# Designing a minibinder for succinate dehydrogenase assembly factor 2

The target is succinate dehydrogenase assembly factor 2 from Fastidiosibacteraceae.

Target sequence: MQSDSDDTLKRIRWAARRGMLELDLVLSAYVENCYLQASDVEKQQFNRLLTCEDQDLFGWFIQSKPVDKVHNDIVKKVLQAKKDAAAKQVKSKCSSTVNKGGECD

Starting binder sequence: SNALLRMYREVSRKLMSSDSAEEVMNFLRRKMMEVMKGVPPKKRIYLLGLLRFMLASIEYVFDNPPSERESLKEEAVERFRKKVKNALRRVQ

Folding the sequences together gives this model.
């Protein structure tokens, strides 16, 4: 029962976990809602972002420190995904493996 | 402190020698509970983050085919080492 999508999500969840609750919540919003639907370029940008040190990621996402220029675009998209996930939870949960079309915004 | 490092070593040894995710995860939960007793409540959040990270890592290791597990266990133990060192700085 292991689709390529499930394996991909398992691997990226593994890479995205930092052990810092606030940071983990931000990164997981992107992983769960956006990563599979992202372009290959955007996936590469996110994979590269995940090679950064925990303290840098924490500074950018939690402490609003200036983002290293090479990561500006992907950090913006990850922050937007957190925002979008919060908006979708206003009423119902839903999301499951809905097949009518992916939505990441 | 010695308790967090001891937990790291004991859990790492358990992970390397066990074929059961549940066995390792339950062992980790028990050891981490003991560590948390020695940490002020305000700082326990850092240990909860570490616990969640380690539990998820163990689950991932065993969710892969047995042929991959030895390498994944070694990777997990090294990641635990880094996160444990960071947690030590934050709880002191």
């Amino acid at each position: 029962m292991q689709s390529d999508s499930d394996d991909t999500l398992k691997r990226i969840r593994w890479a995205a976990r930092r052990g810092m609750l606030e940071l983990d919540l931000v990164l997981s919003a992107y992983v769960e809602n956006c990563y599979l639907q992202a372009s290959d370029v955007e996936k590469q940008q996110f994979n590269r972002l995940l090679t950064c040190e925990d303290q840098d990621l924490f500074g950018w996402f939690i402490q609003s420190k200036p983002v290293d220029k090479v990561h500006n675009d992907i950090v913006k998209k990850v922050l937007q995904a957190k925002k979008d996930a919060a908006a979708k939870q206003v009423k119902s949960k839903c999301s499951s493996t809905v097949n009518k079309g992916g939505e990441c915004d | 402190s010695n308790a967090l490092l001891r937990m790291y070593r004991e859990v790492s040894r358990k992970l390397m020698s066990s074929d059961s995710a549940e066995e390792v995860m339950n062992f980790l939960r028990r050891k981490m509970m003991e560590v948390m007793k020695g940490v002020p409540p305000k700082k326990r959040i850092y240990l909860l983050g570490l616990l969640r990270f380690m539990l998820a890592s163990i689950e991932y290791v065993f969710d892969n085919p047995p042929s991959e597990r030895e390498s994944l266990k070694e990777e997990a133990v090294e990641r635990f080492r880094k996160k444990v060192k960071n947690a030590l700085r934050r709880v002191q």

Every structure here is a computer model, and every effect on binding is predicted from those models rather than measured.

## 1. Do Arg52→Leu and Phe53→Ile in the binder damage the interface?

Yes, predicted binding suffers badly. In the reference, our best design so far and for now the starting binder, Phe53 on helix 3 rests against the target's Arg17, while Arg52 grazes its Leu21. The mutant has no reliable bound structure. Isoleucine may be a poor substitute for a flat ring against arginine, but either swap could be responsible.

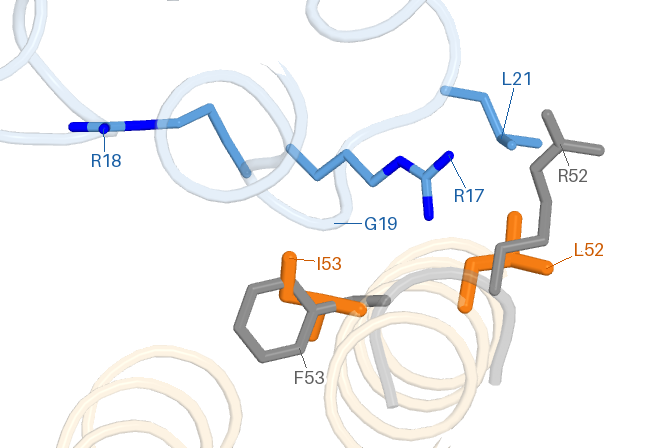
Phe53→Ile and Arg52→Leu near the target's Arg17, Arg18, Gly19 and Leu21, with old side chains gray, new ones orange and target residues blue. Throughout, dashed lines are the polar contacts of just the one model drawn; the description keeps to bonds found in a majority of the models.

## 2. What do Ser57→Ala, Lys83→Arg and Arg90→Tyr do to binding?

They are predicted to impair it. Ser57 normally lies against the target's Trp14. On helix 4, Lys83 hydrogen-bonds to the target's Arg18 backbone and forms a salt bridge with its Asp54, while Arg90 only brushes its Met20. Although arginine preserves the charge at 83, the mutant cannot be placed confidently, and the cause is unresolved.

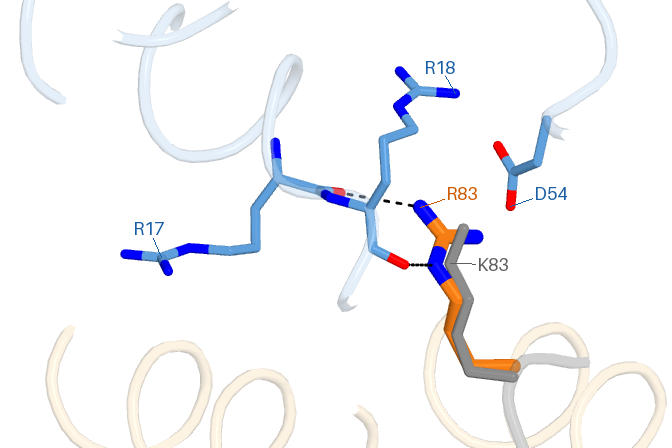
Lys83→Arg beside the target's Arg17, Arg18 and Asp54.

## 3. What's the verdict on Asp63→Glu with Arg90→Met?

Neutral: modelled binding is about the same. Asp63 forms a salt bridge with the target's Lys10, which the longer glutamate hardly touches. Met90 skims the target's Gln55, and Lys83 stops packing against its Arg18. The Lys10 bridge seems dispensable, but with nothing gained, the reference stays.

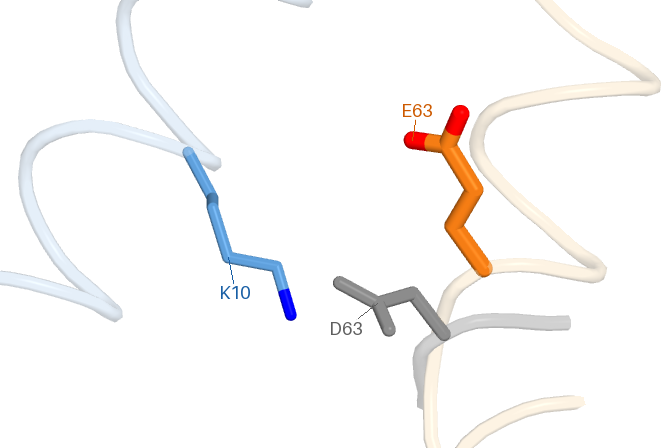
Asp63→Glu beside the target's Lys10.

## 4. Phe53→Trp and Arg90→Met: tighter, looser or the same?

Much the same, by prediction. Trp53 keeps phenylalanine's contact with the target's Arg17, hydrogen-bonds to that residue's backbone and spreads onto Arg18 and Gly19 in the same loop. Met90 finds no lasting partner. A larger ring evidently fits, yet the extra contact brings no clear benefit, and neither swap is kept.

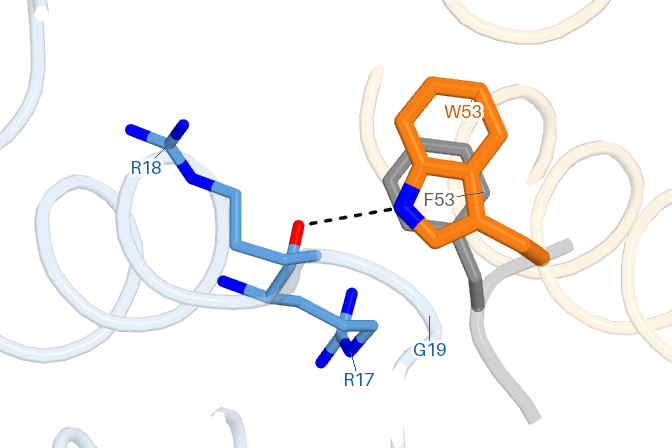
Phe53→Trp beside the target's Arg17, Arg18 and Gly19.

## 5. Is the interface harmed by Gly49→Met and Glu75→Asp?

Yes, binding is expected to be far weaker. In the reference, Gly49 on helix 3 just reaches the target's Gly19, and Glu75 on helix 4 leans on its Trp14. One swap adds bulk near the loop and the other shortens a side chain by the tryptophan. Without a dependable model of this complex, we cannot tell which matters.

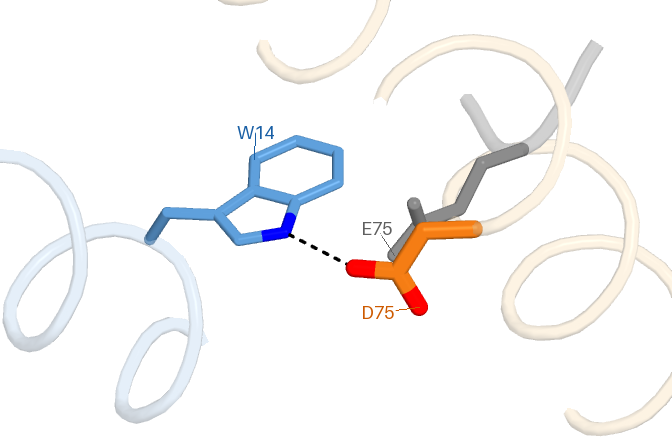
Glu75→Asp beside the target's Trp14.

## 6. How do Ala56→Arg and Lys82→Met affect binding?

They sharply impair predicted binding. Ala56 sits against the target's Arg17, whereas Lys82 has only a glancing contact with its Glu53. No convincing bound arrangement emerges. Putting a positive charge beside Arg17 is a plausible cause, though the loss of the lysine may contribute.

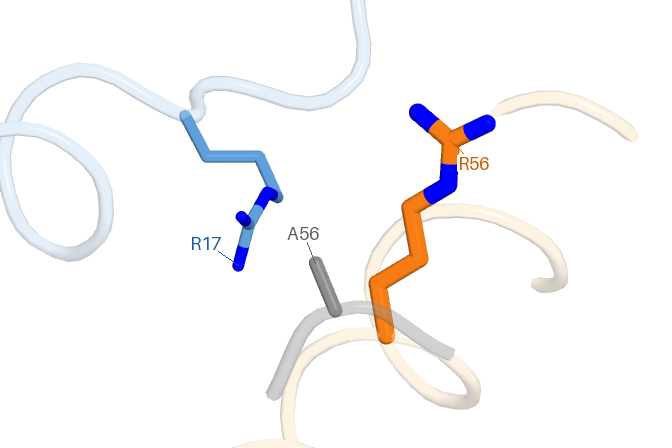
Ala56→Arg beside the target's Arg17.

## 7. Where do Tyr60→Ala, Arg79→Ala and Arg90→Met leave the design?

Far worse off in the prediction, with no trustworthy bound structure. Tyr60 covers the target's Lys10, Arg11 and Trp14 and hydrogen-bonds to Arg11. Arg79 packs against the same tryptophan and hydrogen-bonds to the target's backbone at Trp14 and Arg17. Alanine is too short for either job. Since Met90 appears in both neutral mutants so far, the alanines are the likelier culprits.

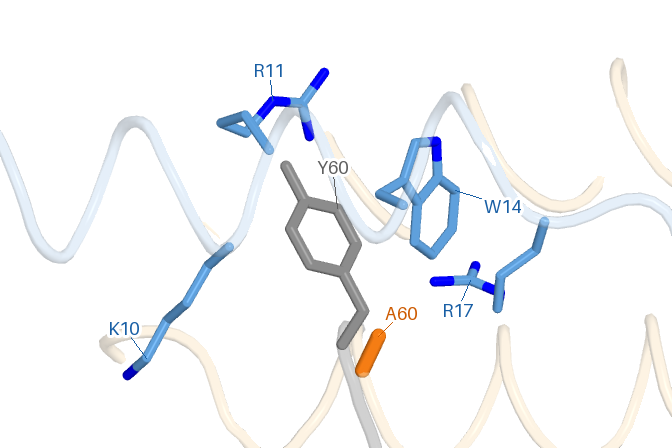
Tyr60→Ala among the target's Lys10, Arg11, Trp14 and Arg17.

## 8. Is binding tighter, looser or the same with Leu15→Phe, Gly49→Pro and Lys83→Glu?

Much tighter, according to the model. Where Gly49 only grazed the target's Gly19, Pro49 presses against its Gly19, Met20 and Leu21, giving that partly hydrophobic stretch a nonpolar ring to rest on.

Glu83 still packs on the target's Arg18, now with a complementary charge. It gives up lysine's backbone hydrogen bond, however, and sits near the like-charged target Asp54 instead of pairing with it. Elsewhere, Arg90 gains a salt bridge to the target's Glu22, and Arg79 reaches its Ala15 while coming close to the positive Arg18. Position 15, on the binder's helix 1, stays clear of the target.

No single swap can claim the gain. All three carry forward in the new reference.

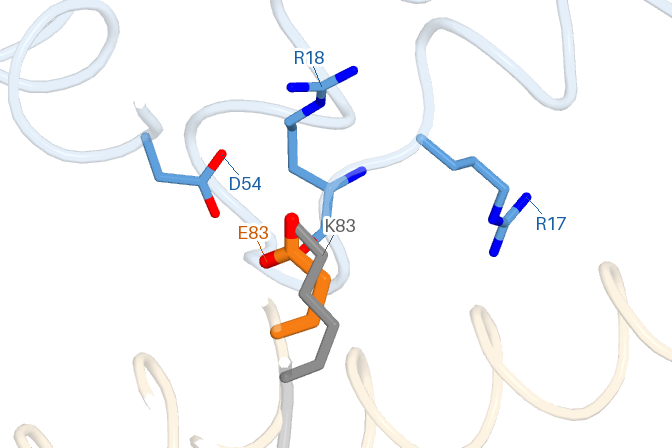
Lys83→Glu beside the target's Arg17, Arg18 and Asp54.

## 9. Do Leu50→Ser and Arg79→Asp hurt the interface?

Yes, modelled binding suffers heavily, and the binder's position becomes uncertain. Leu50 scarcely meets the target's Gly19, but Arg79 donates hydrogen bonds to the target's backbone and packs on its Trp14 and Ala15. Aspartate would remove the repulsion from the target's Arg18, yet it is short and cannot donate those bonds. Serine might also unsettle the binder's own packing.

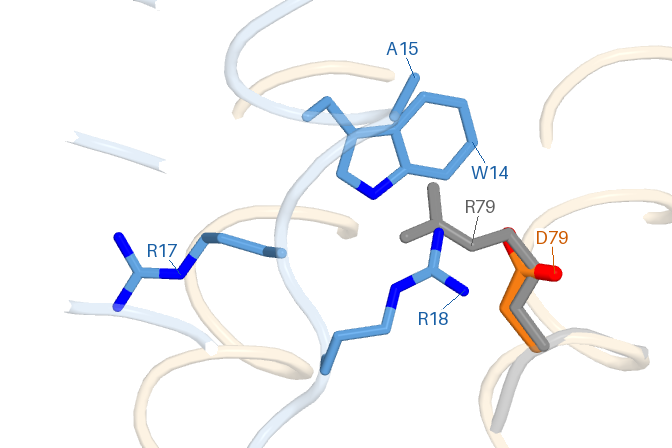
Arg79→Asp laid onto the reference pose, near the target's Trp14, Ala15, Arg17 and Arg18.

## 10. What happens to binding with Phe53→Gln and Arg89→Asn?

It is predicted to fall steeply. Phe53 lies across the target's Arg17 and Gly19 in the reference, while Arg89 merely brushes its Gln55. The mutant yields no credible complex. With tryptophan tolerated and both the isoleucine and glutamine mutants faring poorly, position 53 appears to want an aromatic ring, though none of these swaps comes alone.

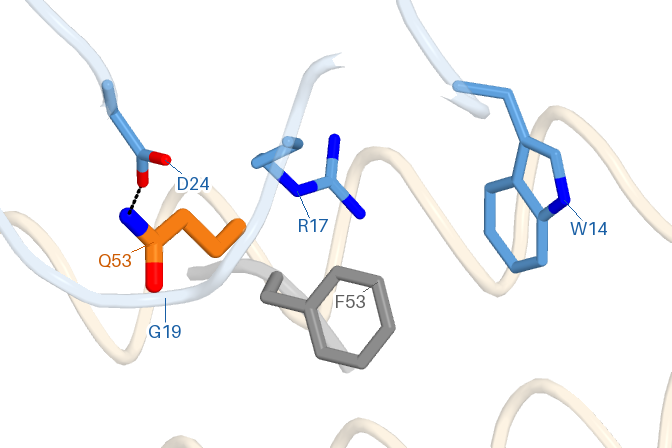
Phe53→Gln near the target's Trp14, Arg17, Gly19 and Asp24.

## 11. What's the verdict on Tyr46→Pro, Tyr60→Lys and Leu72→Val?

Unfavourable, with far weaker predicted binding and no settled placement. Lysine replaces the ring covering the target's Lys10, Arg11 and Trp14, bringing positive charge to an already positive patch. Tyr46 has no steady hold on the target, but proline could distort helix 3. Valine also trims Leu72, which lightly touches the target's Arg11 and Trp14.

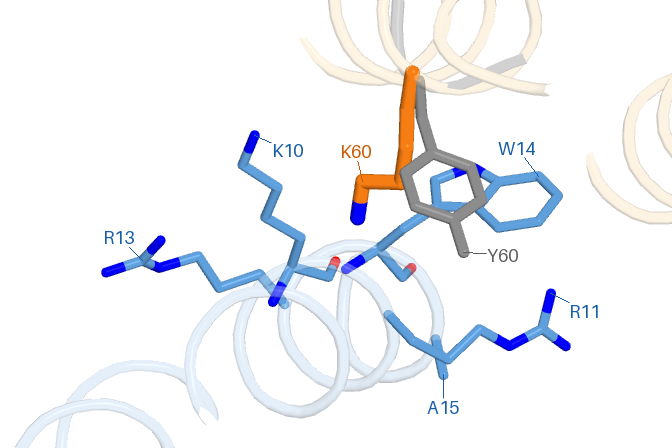
Tyr60→Lys laid onto the reference pose, near the target's Lys10, Arg11, Arg13, Trp14 and Ala15.

## 12. Pro49→Gln and Glu75→Val: tighter, looser or the same?

About the same in the model. Gln49 keeps only Leu21 of proline's target partners. Val75 still packs on the target's Trp14 but loses the salt bridge that Glu75 makes to its Arg11 in this reference.

Ser57 also loses a hydrogen bond to the target's Trp14. New contacts may compensate, including a salt bridge from Arg52 to the target's Asp24 and a hydrogen bond from Glu83 to its Gly19 backbone. Neither proline nor glutamate looks essential, but the reference stands.

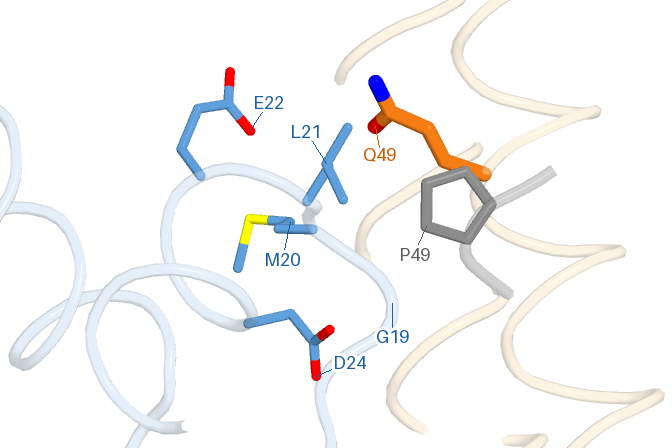
Pro49→Gln near the target's Gly19, Met20, Leu21, Glu22 and Asp24.

## 13. Do Arg79→Phe and Asn86→Arg damage the interface?

Yes, binding likely suffers greatly, and the modelled complex is unreliable. Phenylalanine could in principle pack against the target's Trp14, but it cannot reproduce Arg79's hydrogen bonds to the target's backbone. The other swap replaces Asn86, which hydrogen-bonds to the target's Asp54, with a much longer side chain. Either could be costly.

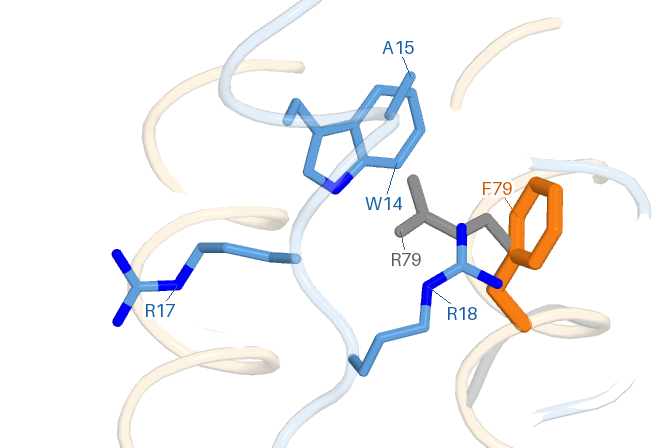
Arg79→Phe laid onto the reference pose, near the target's Trp14, Ala15, Arg17 and Arg18.

## 14. What do Tyr60→Phe and Glu75→Arg do to binding?

They severely impair it in the prediction, leaving no clear binding geometry. Phenylalanine retains the ring that covers the target's Lys10, Arg11 and Trp14, dropping only the hydroxyl. Arginine at 75 is more drastic, replacing a salt bridge to the target's Arg11 with a like charge. That repulsion is the more plausible explanation.

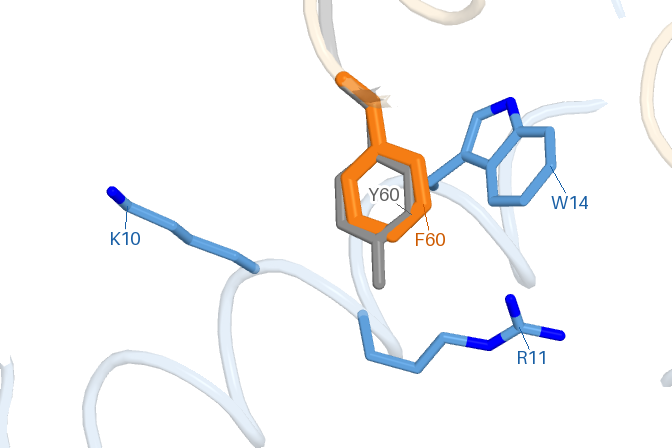
Tyr60→Phe laid onto the reference pose, near the target's Lys10, Arg11 and Trp14.

## 15. How should we judge Val24→Met, Ala56→Tyr and Tyr60→Phe?

As neutral: predicted binding hardly moves, so the reference stays. Phe60 holds the target's Lys10 and Trp14 but lets go of its Arg11, while Tyr56 adds the target's Trp14 to alanine's contact with Arg17. Position 24, on helix 2, remains outside the interface. Arg52 gains contacts along the target's Gly19 and Leu21 as Pro49 and Phe53 give some up.

Position 56 can thus accept bulk, and Phe60 works in this company. That adds to the suspicion that charge troubles the Arg56 and Arg75 mutants.

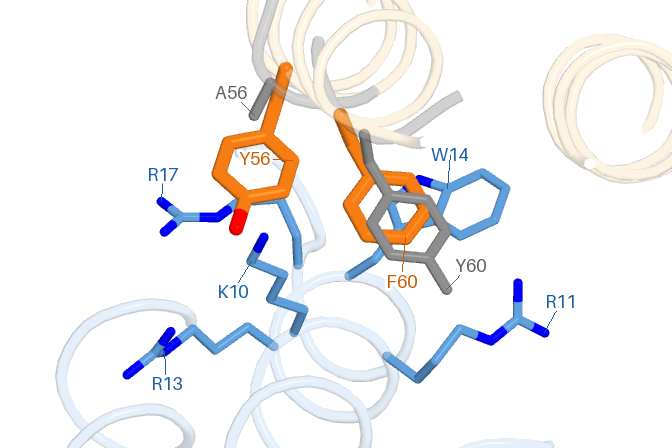
Tyr60→Phe and Ala56→Tyr near the target's Lys10, Arg11, Arg13, Trp14 and Arg17.

## 16. Is binding tighter, looser or the same with Ala3→Glu and Leu5→Glu?

Tighter, by prediction, and both swaps join the reference. These helix 1 positions have no steady contact with the target before or after. Elsewhere, Phe53 picks up the target's Arg18 and Glu83 hydrogen-bonds to its Gly19 backbone, while Pro49 slips off that glycine.

Direct contacts don't explain the gain. Glutamates near a helix's N-terminus often stabilize it, and they may also make this strongly positive binder a better match for a basic patch.

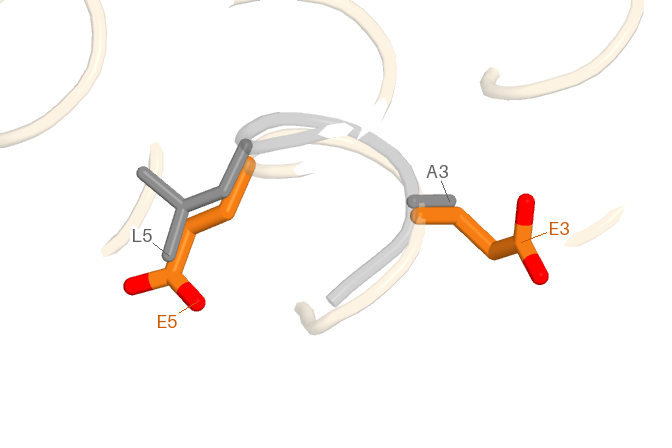
Ala3→Glu and Leu5→Glu, with no target residue close enough to draw.

## 17. Do Leu72→Ile, Glu83→Tyr and Arg90→Ile harm the interface?

Yes, computed binding is far weaker, despite some new contacts. Ile72 sits more firmly on the target's Trp14 than leucine did. Tyr83 trades glutamate's hold on the target's Gly19 for hydrogen bonds to its Arg18 backbone and Asp54. Ile90, however, loses the salt bridge to the target's Glu22, and Phe53 comes away from its Arg17 and Arg18. These losses may outweigh the additions.

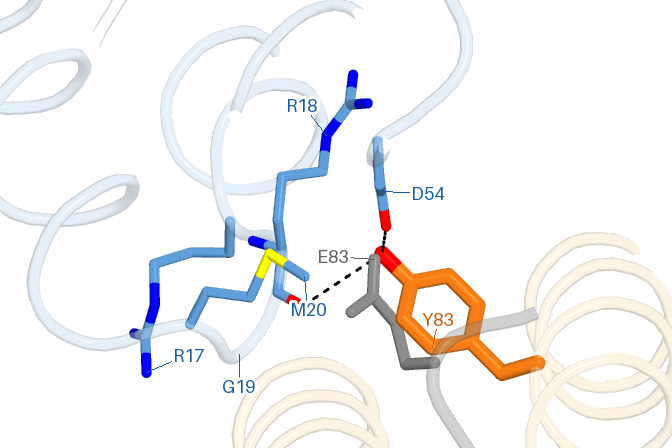
Glu83→Tyr near the target's Arg17, Arg18, Gly19, Met20 and Asp54.

## 18. How does binding respond to Leu50→Phe, Glu83→Ile and Arg90→Ile?

It is expected to weaken greatly. Phe50, like leucine, only skims the target's Gly19. Ile83 packs on the target's Arg18 but cannot keep glutamate's hydrogen bond to the Gly19 backbone. The bridge to the target's Glu22 disappears again, and Arg79 loses its grip on the target's Ala15.

This mutant and the previous one both remove Glu83 and Arg90, so their roles cannot be separated. Met90 was tolerated earlier, but in a design without the Glu22 bridge.

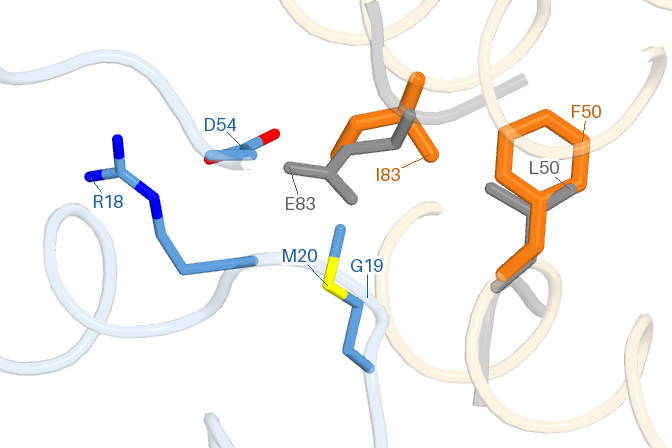
Glu83→Ile and Leu50→Phe near the target's Arg18, Gly19, Met20 and Asp54.

## 19. What's the verdict on Leu50→Asn, Tyr60→Asp and Arg79→Glu?

Unfavourable: predicted binding is far weaker, with no believable bound structure. The acids might seem to suit the target's Lys10, Arg11 and Arg18. But aspartate lacks Tyr60's broad ring, and glutamate cannot replace Arg79's hydrogen bonds to the target's backbone at Trp14, Ala15 and Arg17. Asparagine also makes the peripheral position 50 polar. Matching charge alone seems insufficient.

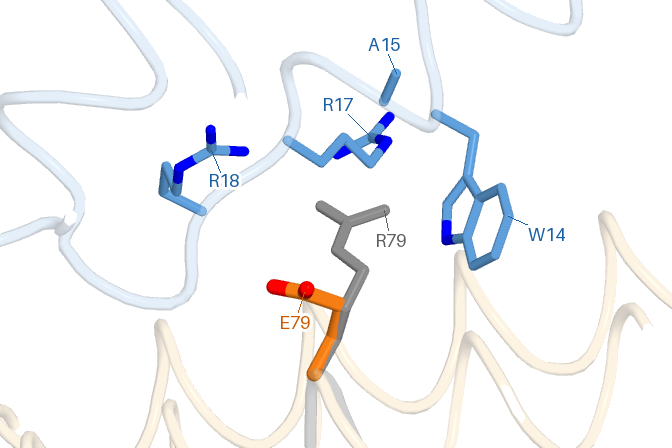
Arg79→Glu laid onto the reference pose, near the target's Trp14, Ala15, Arg17 and Arg18.

## What this target wants from a binder

The best design is mutant 16, carrying Ala3→Glu, Leu5→Glu, Leu15→Phe, Gly49→Pro and Lys83→Glu. It is predicted to bind far better than the starting binder, with a confidently modelled interface.

Final binder sequence: SNELERMYREVSRKFMSSDSAEEVMNFLRRKMMEVMKGVPPKKRIYLLPLLRFMLASIEYVFDNPPSERESLKEEAVERFRKEVKNALRRVQ

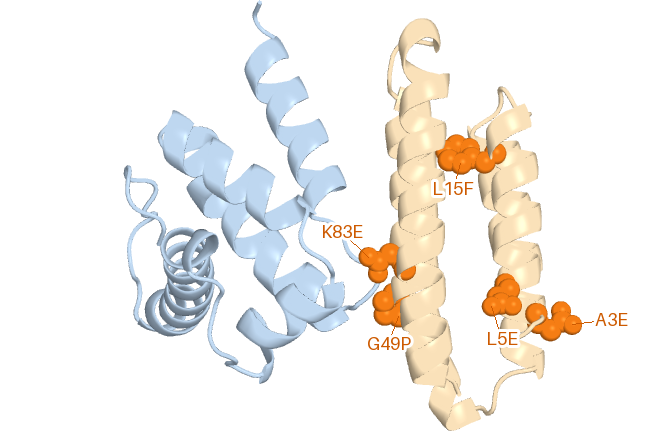
The final complex, with the target pale blue, the binder pale orange and side chains that differ from the start as orange spheres.

The predictions favor a binder whose helices 3 and 4 surround the target's Trp14 and follow its loop from Arg17 to Met20. Ser57, Tyr60, Glu75, Ala76 and Arg79 enclose the tryptophan. Position 79 appears to need arginine's reach and backbone hydrogen bonds, since every mutant replacing it fares badly, although always alongside other swaps. Aromatic rings are favored at 53, against the loop, and at 60, over the target's Lys10 and Trp14.

Toward the edges, the models favor Pro49 against the target's Leu21, Glu83 by its Arg18 and Gly19, Asn86 bonded to its Asp54 and Gln55, and Arg90 paired with its Glu22. Acidic residues near the binder's N-terminus also seem helpful. There is some latitude, as neutral mutants include Gln49, Tyr56 and Val75.

The predictions argue against positive charge at 56, 60 or 75, against losing the rings at 53 and 60 or the arginine at 79, and against replacing Glu83 and Arg90 together with hydrophobic side chains.